Editing an antibody against a DUF2158 domain protein

The target is a DUF2158 domain-containing protein from Pseudomonadaceae, and the binder is an antibody Fv made of one heavy and one light variable domain. Residues are counted sequentially along each chain as shown, not by an antibody numbering scheme.

Target: MHRFVEEKMAKVAPVPCDFILGDTVTVTNGYAVEIQGKKILGFVREIDPEFRPEAFIYLDWDCYWFPVSADKLKLEGRDLTI

Starting binder: VH: QVQLQESGPGLVKPSETLSLTCTVSGGSVSDDDSLLGWIRQPPGKGLEWIGSIFDDEPTAYNPSLKSRVTISVDTSKNQFSLKMNSMTAADTAVYYCARRDNDSDGVPIPPYLFFFAYWGQGTLVTVSS VL: QSALTQPPSVSGAPGQRVAISCTGSSANIEGGSYVHWYQQLPRTAPKLLIYGNKYRPSGVPDRFSGSQSGTSASLVITGLQPEDEADYFCQSEDGGFFSLVFGTGTKVTVL

Folding the sequences together gives this model.
Amino acid sequence: MHRFVEEKMAKVAPVPCDFILGDTVTVTNGYAVEIQGKKILGFVREIDPEFRPEAFIYLDWDCYWFPVSADKLKLEGRDLTI
Amino acid sequence: QVQLQESGPGLVKPSETLSLTCTVSGGSVSDDDSLLGWIRQPPGKGLEWIGSIFDDEPTAYNPSLKSRVTISVDTSKNQFSLKMNSMTAADTAVYYCARRDNDSDGVPIPPYLFFFAYWGQGTLVTVSS
Amino acid sequence: QSALTQPPSVSGAPGQRVAISCTGSSANIEGGSYVHWYQQLPRTAPKLLIYGNKYRPSGVPDRFSGSQSGTSASLVITGLQPEDEADYFCQSEDGGFFSLVFGTGTKVTVL
Repeated sequence: MHRFVEEKMAKVAPVPCDFILGDTVTVTNGYAVEIQGKKILGFVREIDPEFRPEAFIYLDWDCYWFPVSADKLKLEGRDLTI
Repeated sequence: QVQLQESGPGLVKPSETLSLTCTVSGGSVSDDDSLLGWIRQPPGKGLEWIGSIFDDEPTAYNPSLKSRVTISVDTSKNQFSLKMNSMTAADTAVYYCARRDNDSDGVPIPPYLFFFAYWGQGTLVTVSS
Repeated sequence: QSALTQPPSVSGAPGQRVAISCTGSSANIEGGSYVHWYQQLPRTAPKLLIYGNKYRPSGVPDRFSGSQSGTSASLVITGLQPEDEADYFCQSEDGGFFSLVFGTGTKVTVL
């Protein structure tokens, strides 16, 4: 996880996005199952404009190398004390 | 050029564990941004993804198989392996190992494109008493 | 796990155009997932034809093209050749279950 976060993730989204690094979100998967309490670890790095991802947000779930799109997320909390 | 070769037994008894190995040549199983996978195909049927490893990250598994499948990497032998417990006749299939590199002809491939450019020739595994 | 739906078969004469649909859902294609395509000749391993919806790797003829719109993707073969007789599979991902999903497969017959 640590190497992937530091080496492969961006701290800022590649497109306009309502979410920021460290937000706590509820993710709704394609089967309408809600999964609460997930933290945003980072974002996909834009490598090539031709491959602009719709799924670009990394979460702290088991297979953290699978990104999700912002329309699957709902903000639960944001820590403003950082 | 990357080449993949499956090896392992062609016959497995019901309830026993399948163990297959994929040997990679012309590339490294630990190459940055590489995707490794196991896919199977029952005779005359379609392709079913079993699981994949991206770099040295946690393995992703087909949810219907996850409880009995383990995929692992041996970097010293440049191999990756599949173990599948509790085999039944429904598991009879050709088993393929497969790989995507981090580029296509020198053009970088984004890591979030999950596909397989290189495939082994496949090995038939029959589950029979 | 949901499979991507493809027609079981399509056919055409040499030189004709055939199209193969790949239909998914908001869990995969519509949800921002890319679509990839494979050709499988009889008794051989699958071969990558298209990745990232529309890109051809080196060595794939330009008579193969791909596109994606909404819940659906399409592989088009123009100038159909006898050697194109094969099974064709689409593939995408389901981020909700950290899985890759293949289509049901389409047999292309050259008449």

Every structure here is a computer model, and every effect on binding was predicted from those modelled interfaces, not measured.

The first mutant carried light Gly31Tyr, in CDR-L1. Per the model, the edit probably enhanced recognition of the target. Glycine had only grazed the target's Glu54, Ser69 and Lys72, and the new tyrosine still made only slight contact with Glu54. The clearer change was next door, where light Glu30 gained a salt bridge with the target's Lys72. That pairing of opposite charges may have helped. Light Tyr31 was carried forward into the current lead.

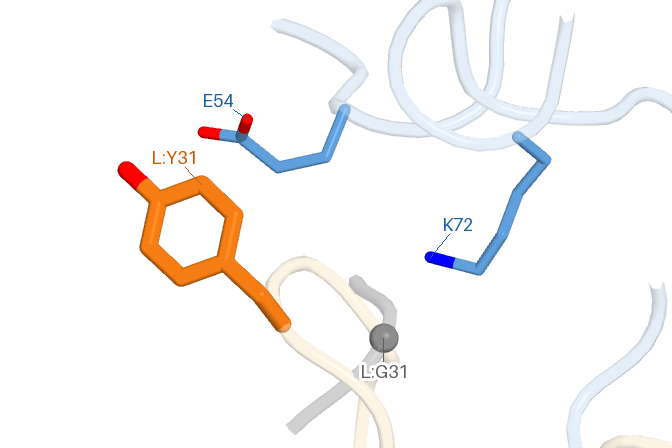
Light Gly31Tyr, with the old side chain gray, the new one orange, and the target's Glu54 and Lys72 blue. In every panel, a dashed line is a polar contact in that particular model; a bond that most other predictions lack is treated as absent in the text.

The next mutant paired heavy Phe54Tyr, in CDR-H2, with light Gly96Arg, in CDR-L3. Our model estimated that the pair did not appreciably change binding. Heavy Tyr54 kept its predecessor's packing on the target's Phe4 and Trp65, as one aromatic ring replacing another plausibly could. Light Arg96 packed on the target's Tyr31, where glycine had made only light contact, but the salt bridge from light Glu30 to Lys72 was lost. The current lead stayed as it was.

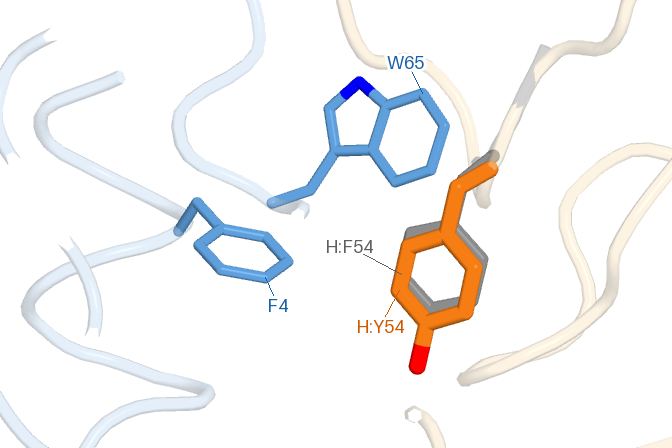
Heavy Phe54Tyr beside the target's Phe4 and Trp65.

Heavy Phe54Ile was then combined with heavy Leu113Lys, in CDR-H3. The model suggested that this mutant was far less potent at binding the target than the current lead. Lys113 kept Leu113's packing on the target's Phe51 and added a salt bridge with Asp48. Ile54, however, held on to Trp65 but lost Phe4, and the whole pose shifted. The smaller, non-aromatic side chain at 54 may have cost more than the new charge pair returned, though the two edits cannot be separated. Neither was kept.

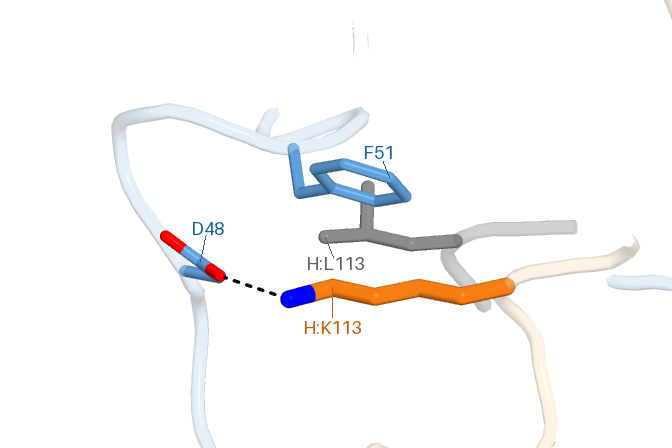
Heavy Leu113Lys beside the target's Asp48 and Phe51.

Another mutant joined heavy Leu113Ser to light Asp94His, in CDR-L3. It would seem from the prediction that the pair left affinity for the target much lower. In the current lead, heavy Leu113 packed on the target's Phe51, while light Asp94 hydrogen-bonded to Tyr31 and packed against it. The model could not place this mutant reliably, so its new contacts are unknown. Swapping greasy leucine for small, polar serine may have weakened the hold on Phe51. The lead was unchanged.

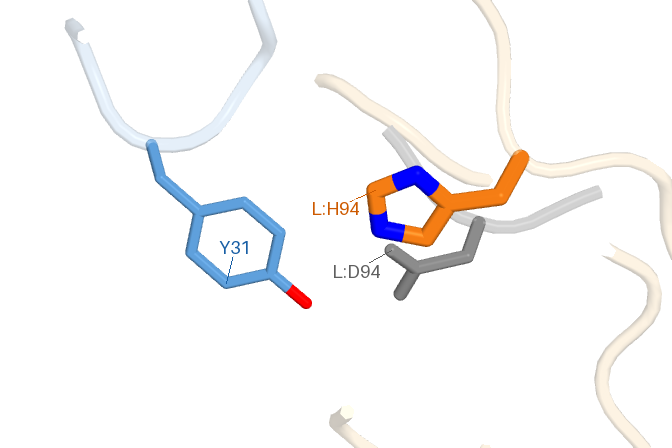
Light Asp94His beside the target's Tyr31, with the variant laid onto the earlier design's pose.

Light Tyr55Arg, in CDR-L2, came with light Gly95Tyr, in CDR-L3. In the model, this mutant was about as sticky toward the target as the current lead. Arg55 kept the packing on the target's Phe51, and Tyr95 packed on Trp61 and Phe66. Against that, the backbone hydrogen bond between light Gly95 and the target's Gly30 disappeared, as did the light Glu30 salt bridge with Lys72. Gains and losses may simply have offset each other. Neither edit was carried forward.

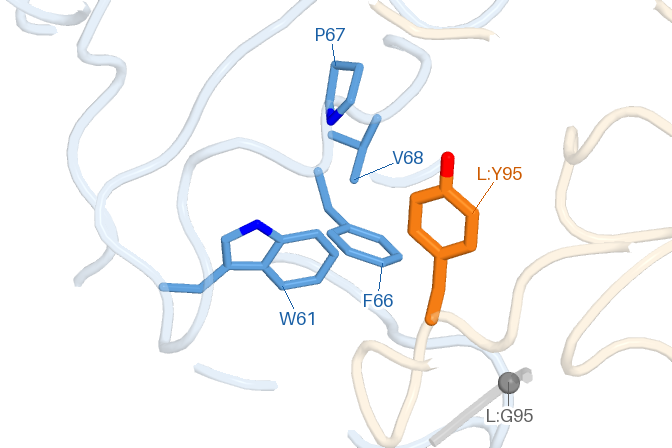
Light Gly95Tyr beside the target's Trp61, Phe66, Pro67 and Val68, with the old binder laid onto the new pose.

Variant heavy Pro58Gly with light Asp94Glu, scored against the target: a large predicted loss in affinity. Heavy Pro58, in CDR-H2, had packed on the target's Tyr64 and made a backbone hydrogen bond to Trp65. Light Asp94 had its contacts with Tyr31. No trustworthy pose emerged for the mutant. Glycine is more flexible than proline and has no side chain to pack, which may have unsettled the loop, but light Asp94Glu could equally have contributed. The lead stood.

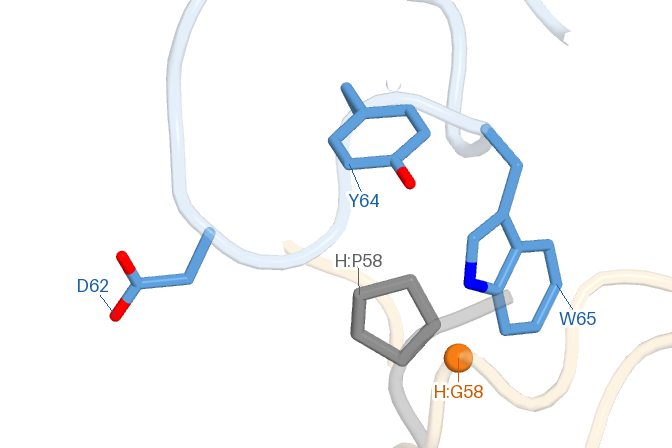
Heavy Pro58Gly beside the target's Asp62, Tyr64 and Trp65, with the variant laid onto the earlier design's pose.

Next came heavy Tyr112Phe, in CDR-H3, with light Gly96Pro. Per the model, this mutant probably had impaired recognition of the target. Phe112 packed on the target's Val44, Phe51, Pro53 and Pro67, but lacked the hydroxyl group and lost Tyr112's hydrogen bond to the backbone of Phe51. That lost polar contact is a plausible reason for the decline. Light Pro96 packed on Asn29 and Tyr31, yet the light Glu30 and Gly95 contacts vanished. Both edits were dropped.

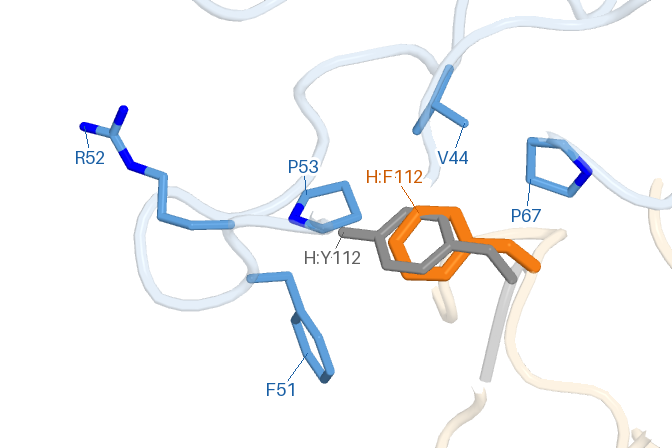
Heavy Tyr112Phe beside the target's Val44, Phe51, Arg52, Pro53 and Pro67.

Light Gly96Phe was tried alone. Our model estimated that it diminished binding. The new ring packed on the target's Asn29, Tyr31 and Ile35, well beyond glycine's light touch. Meanwhile, light Gly95 lost its backbone hydrogen bond with Gly30, and light Glu30 lost its salt bridge with Lys72. The bulky ring may have disturbed its neighbours, so added packing did not translate into a better prediction. The lead was unchanged.

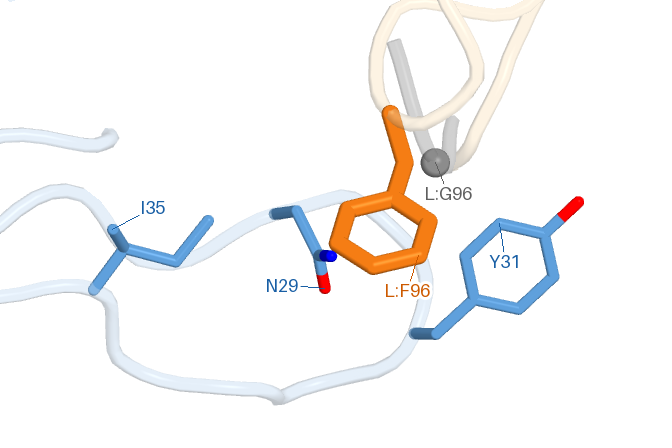
Light Gly96Phe beside the target's Asn29, Tyr31 and Ile35.

Heavy Pro58His was paired with light Tyr34His, in CDR-L1. The prediction made this mutant far less potent at binding the target than the current lead. Heavy Pro58 had packed on the target's Tyr64 with a backbone hydrogen bond to Trp65, while light Tyr34 had hydrogen-bonded to the backbone of Arg52. With no dependable pose for the mutant, the contacts cannot show which replacement did the damage. Neither was kept.

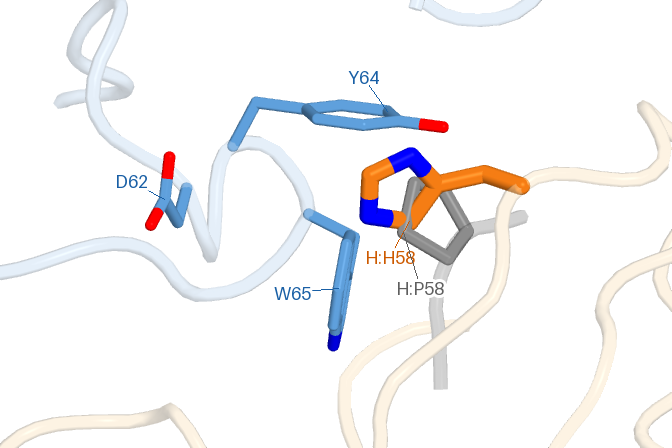
Heavy Pro58His beside the target's Asp62, Tyr64 and Trp65.

Heavy Leu113Ile was combined with light Glu93Phe, in CDR-L3. It would seem that the pair left predicted affinity for the target higher. Heavy Ile113 stayed on the target's Phe51 and added Arg52, while light Phe93 kept Glu93's packing on Phe66. The pose shifted: heavy Asp55 gave up its salt bridge with Lys8, and heavy Glu57 gained a hydrogen bond to the backbone of Met1. An aromatic ring may suit Phe66 better than a charged side chain, but the edits' shares are unresolved. Both entered the current lead.

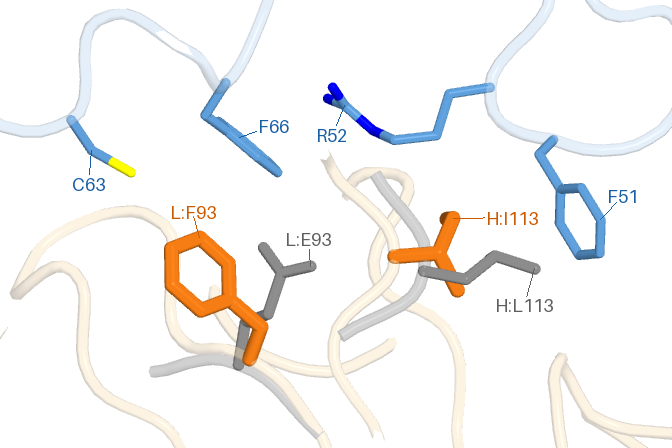
Heavy Leu113Ile and light Glu93Phe beside the target's Phe51, Arg52, Cys63 and Phe66, with the old binder laid onto the new pose.

A mutant with heavy Asp32Pro, in CDR-H1, and heavy Tyr112Ile followed. In the model, it was much less sticky toward the target. Asp32 had formed a salt bridge with the target's Lys8, despite sitting near the like-charged Glu7; Pro32 made no steady contact. Ile112 still packed on Arg52, Phe66 and Pro67 but lost the hydrogen bond to the backbone of Phe51. Losing both polar contacts fits the large drop. The lead stayed put.

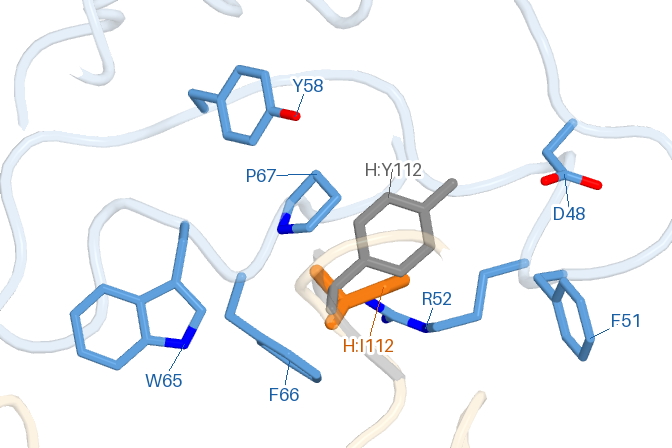
Heavy Tyr112Ile beside the target's Asp48, Phe51, Arg52, Tyr58, Trp65, Phe66 and Pro67.

Variant light Phe93Tyr with light Phe98Ala, scored against the target: a predicted loss in affinity. Tyr93 kept its packing on the target's Phe66. At 98, also in CDR-L3, phenylalanine had packed on Trp61, Asp62 and Cys63, and alanine reached none of them steadily. The lost aromatic bulk is the likelier cause, although the edits were not tested apart. Neither was adopted.

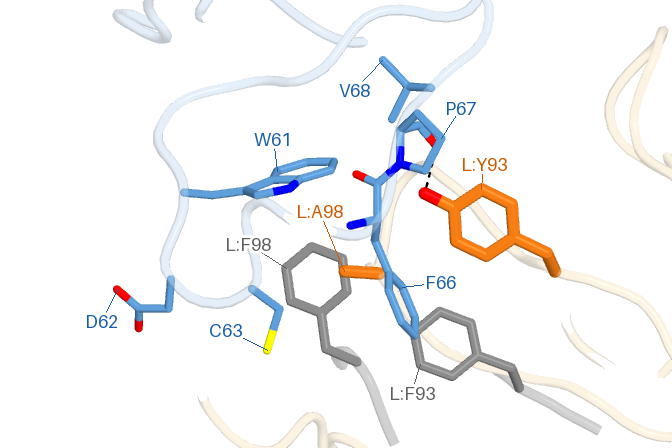
Light Phe98Ala and light Phe93Tyr beside the target's Trp61, Asp62, Cys63, Phe66, Pro67 and Val68.

Heavy Tyr112Trp was joined to light Tyr55Arg, now on the updated background. Per the model, this mutant probably had enhanced recognition of the target. Trp112 kept the hydrogen bond to the backbone of Phe51 and packed on Val44, Arg52, Phe66 and Pro67. Light Arg55 replaced tyrosine's hydrogen bond to Glu50 with a salt bridge, a sensible match of opposite charges. Which edit mattered more is unknown. Both joined the current lead.

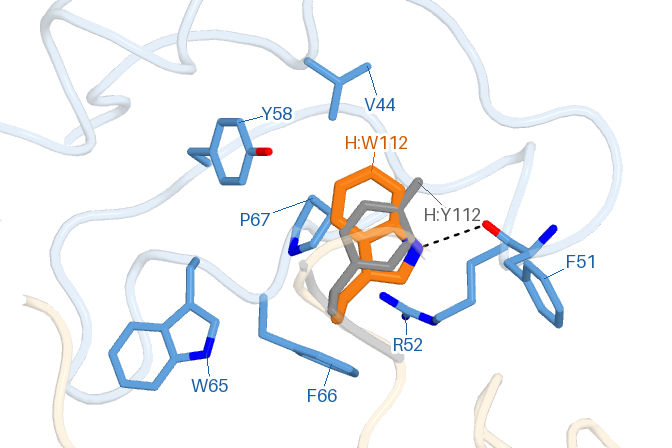
Heavy Tyr112Trp beside the target's Val44, Phe51, Arg52, Tyr58, Trp65, Phe66 and Pro67.

Heavy Phe54Trp was tested with light Arg55His. Our model estimated that the pair diminished binding. Phe54 had packed on the target's Phe4, but the larger tryptophan found no steady contact. Light His55 kept a hydrogen bond to Glu50 and packed on Phe51, but the salt bridge was gone. Either loss could have contributed. The lead held.

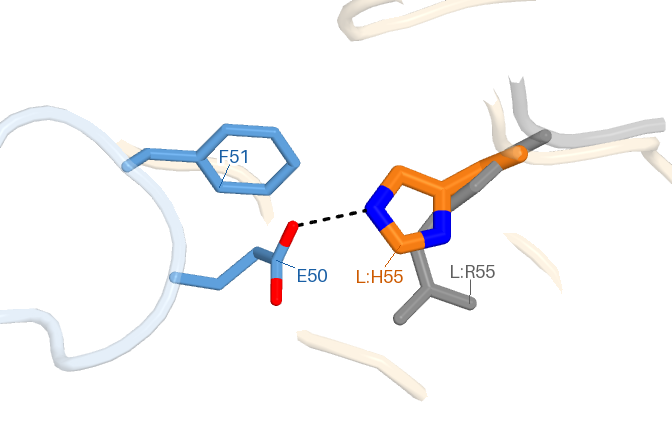
Light Arg55His beside the target's Glu50 and Phe51.

Heavy Ile109Arg and heavy Pro110His, both in CDR-H3, went in together. The prediction made this mutant far less potent at binding the target than the current lead. Ile109 had packed on Phe51, and Pro110 on Asp48 and Phe51. Arg109 made no steady contact, and His110 kept only Asp48. Polar replacements may suit the greasy surface of Phe51 poorly. Neither was retained.

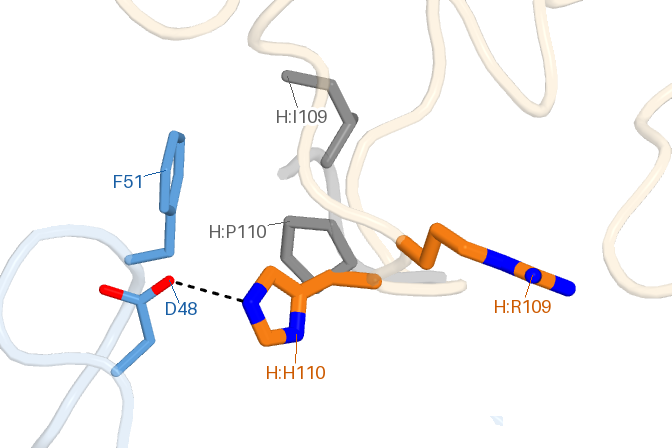
Heavy Pro110His and heavy Ile109Arg beside the target's Asp48 and Phe51.

Heavy Asp55Gln was combined with heavy Glu57Ile, both in CDR-H2. It would seem that the pair left predicted affinity for the target much lower. Asp55 had formed a salt bridge with Lys8, while Gln55 only brushed Arg3. Glu57 had hydrogen-bonded to the backbones of Met1, Arg3 and Phe4; Ile57 packed on Trp65 instead. Replacing two acids beside a basic patch plausibly removed favorable charge. The lead was unchanged.

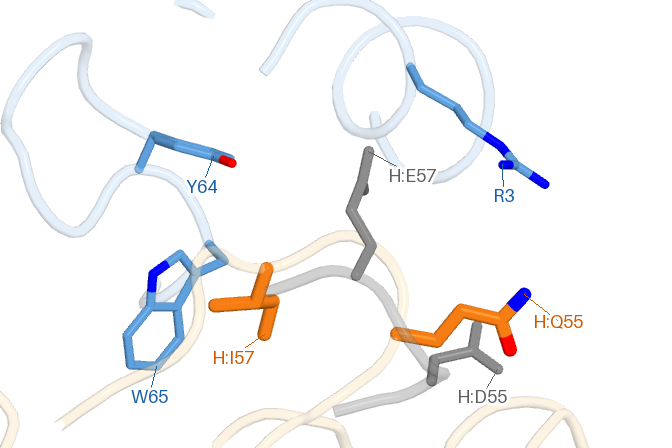
Heavy Glu57Ile and heavy Asp55Gln beside the target's Arg3, Tyr64 and Trp65, with the old binder laid onto the new pose.

Light Gly32Ser, in CDR-L1, was tried alone. In the model, it was no more or less sticky toward the target. Gly32's backbone hydrogen bond to the target's Arg52 was lost, leaving only a light touch from Ser32. That contact may therefore matter little to the prediction. The edit was not carried forward.

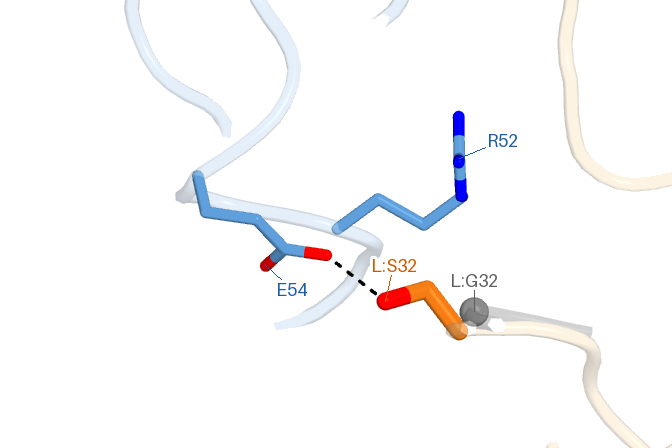
Light Gly32Ser beside the target's Arg52 and Glu54.

The best design overall was the lead carrying light Gly31Tyr, light Tyr55Arg, light Glu93Phe, heavy Tyr112Trp and heavy Leu113Ile. Its predicted binding was far better than the starting binder's.

Final binder: VH: QVQLQESGPGLVKPSETLSLTCTVSGGSVSDDDSLLGWIRQPPGKGLEWIGSIFDDEPTAYNPSLKSRVTISVDTSKNQFSLKMNSMTAADTAVYYCARRDNDSDGVPIPPWIFFFAYWGQGTLVTVSS VL: QSALTQPPSVSGAPGQRVAISCTGSSANIEYGSYVHWYQQLPRTAPKLLIYGNKRRPSGVPDRFSGSQSGTSASLVITGLQPEDEADYFCQSFDGGFFSLVFGTGTKVTVL

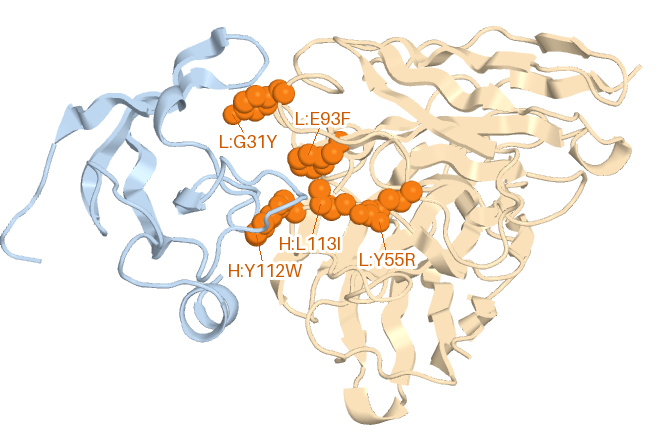
The whole final complex, with the target pale blue, the binder pale orange, and the side chains that differ from the start shown as orange spheres.

What does this target want from a binder? The predictions favor acids in the heavy chain facing the target's basic Arg3 and Lys8: Asp32, Asp33, Asp55, Asp56 and Glu57. Edits that removed Asp32, or Asp55 and Glu57 together, fell in mutants with large predicted losses, though never in isolation. At heavy 54, phenylalanine or tyrosine seems suitable; isoleucine and tryptophan both lost Phe4 in weaker pairs. Heavy Pro58 looks worth keeping, since both mutants that replaced it lost a reliable pose, each with a second edit present.

In CDR-H3, the predictions favor greasy side chains around Phe51: isoleucine at 109, proline at 110, and isoleucine or leucine at 113. Heavy 112 seems to want an aromatic ring that can also hydrogen-bond to the backbone of Phe51. Tyrosine and tryptophan did so, while phenylalanine and isoleucine did not.

On the light chain, Tyr31 has the clearest support, having been tested alone. Arg55 suits acidic Glu50, although it brought no gain in its first pairing. Phe93 and Phe98 offer aromatic surface to Phe66 and Trp61, and Asp94 and Tyr34 are best left alone until tested singly. Position 96 is a poor place for phenylalanine, even though it adds contacts, while serine at 32 appears neutral. The main things to avoid are stripping acids from the Arg3 and Lys8 side, putting polar groups against Phe51, and assuming that more packing means better predicted binding.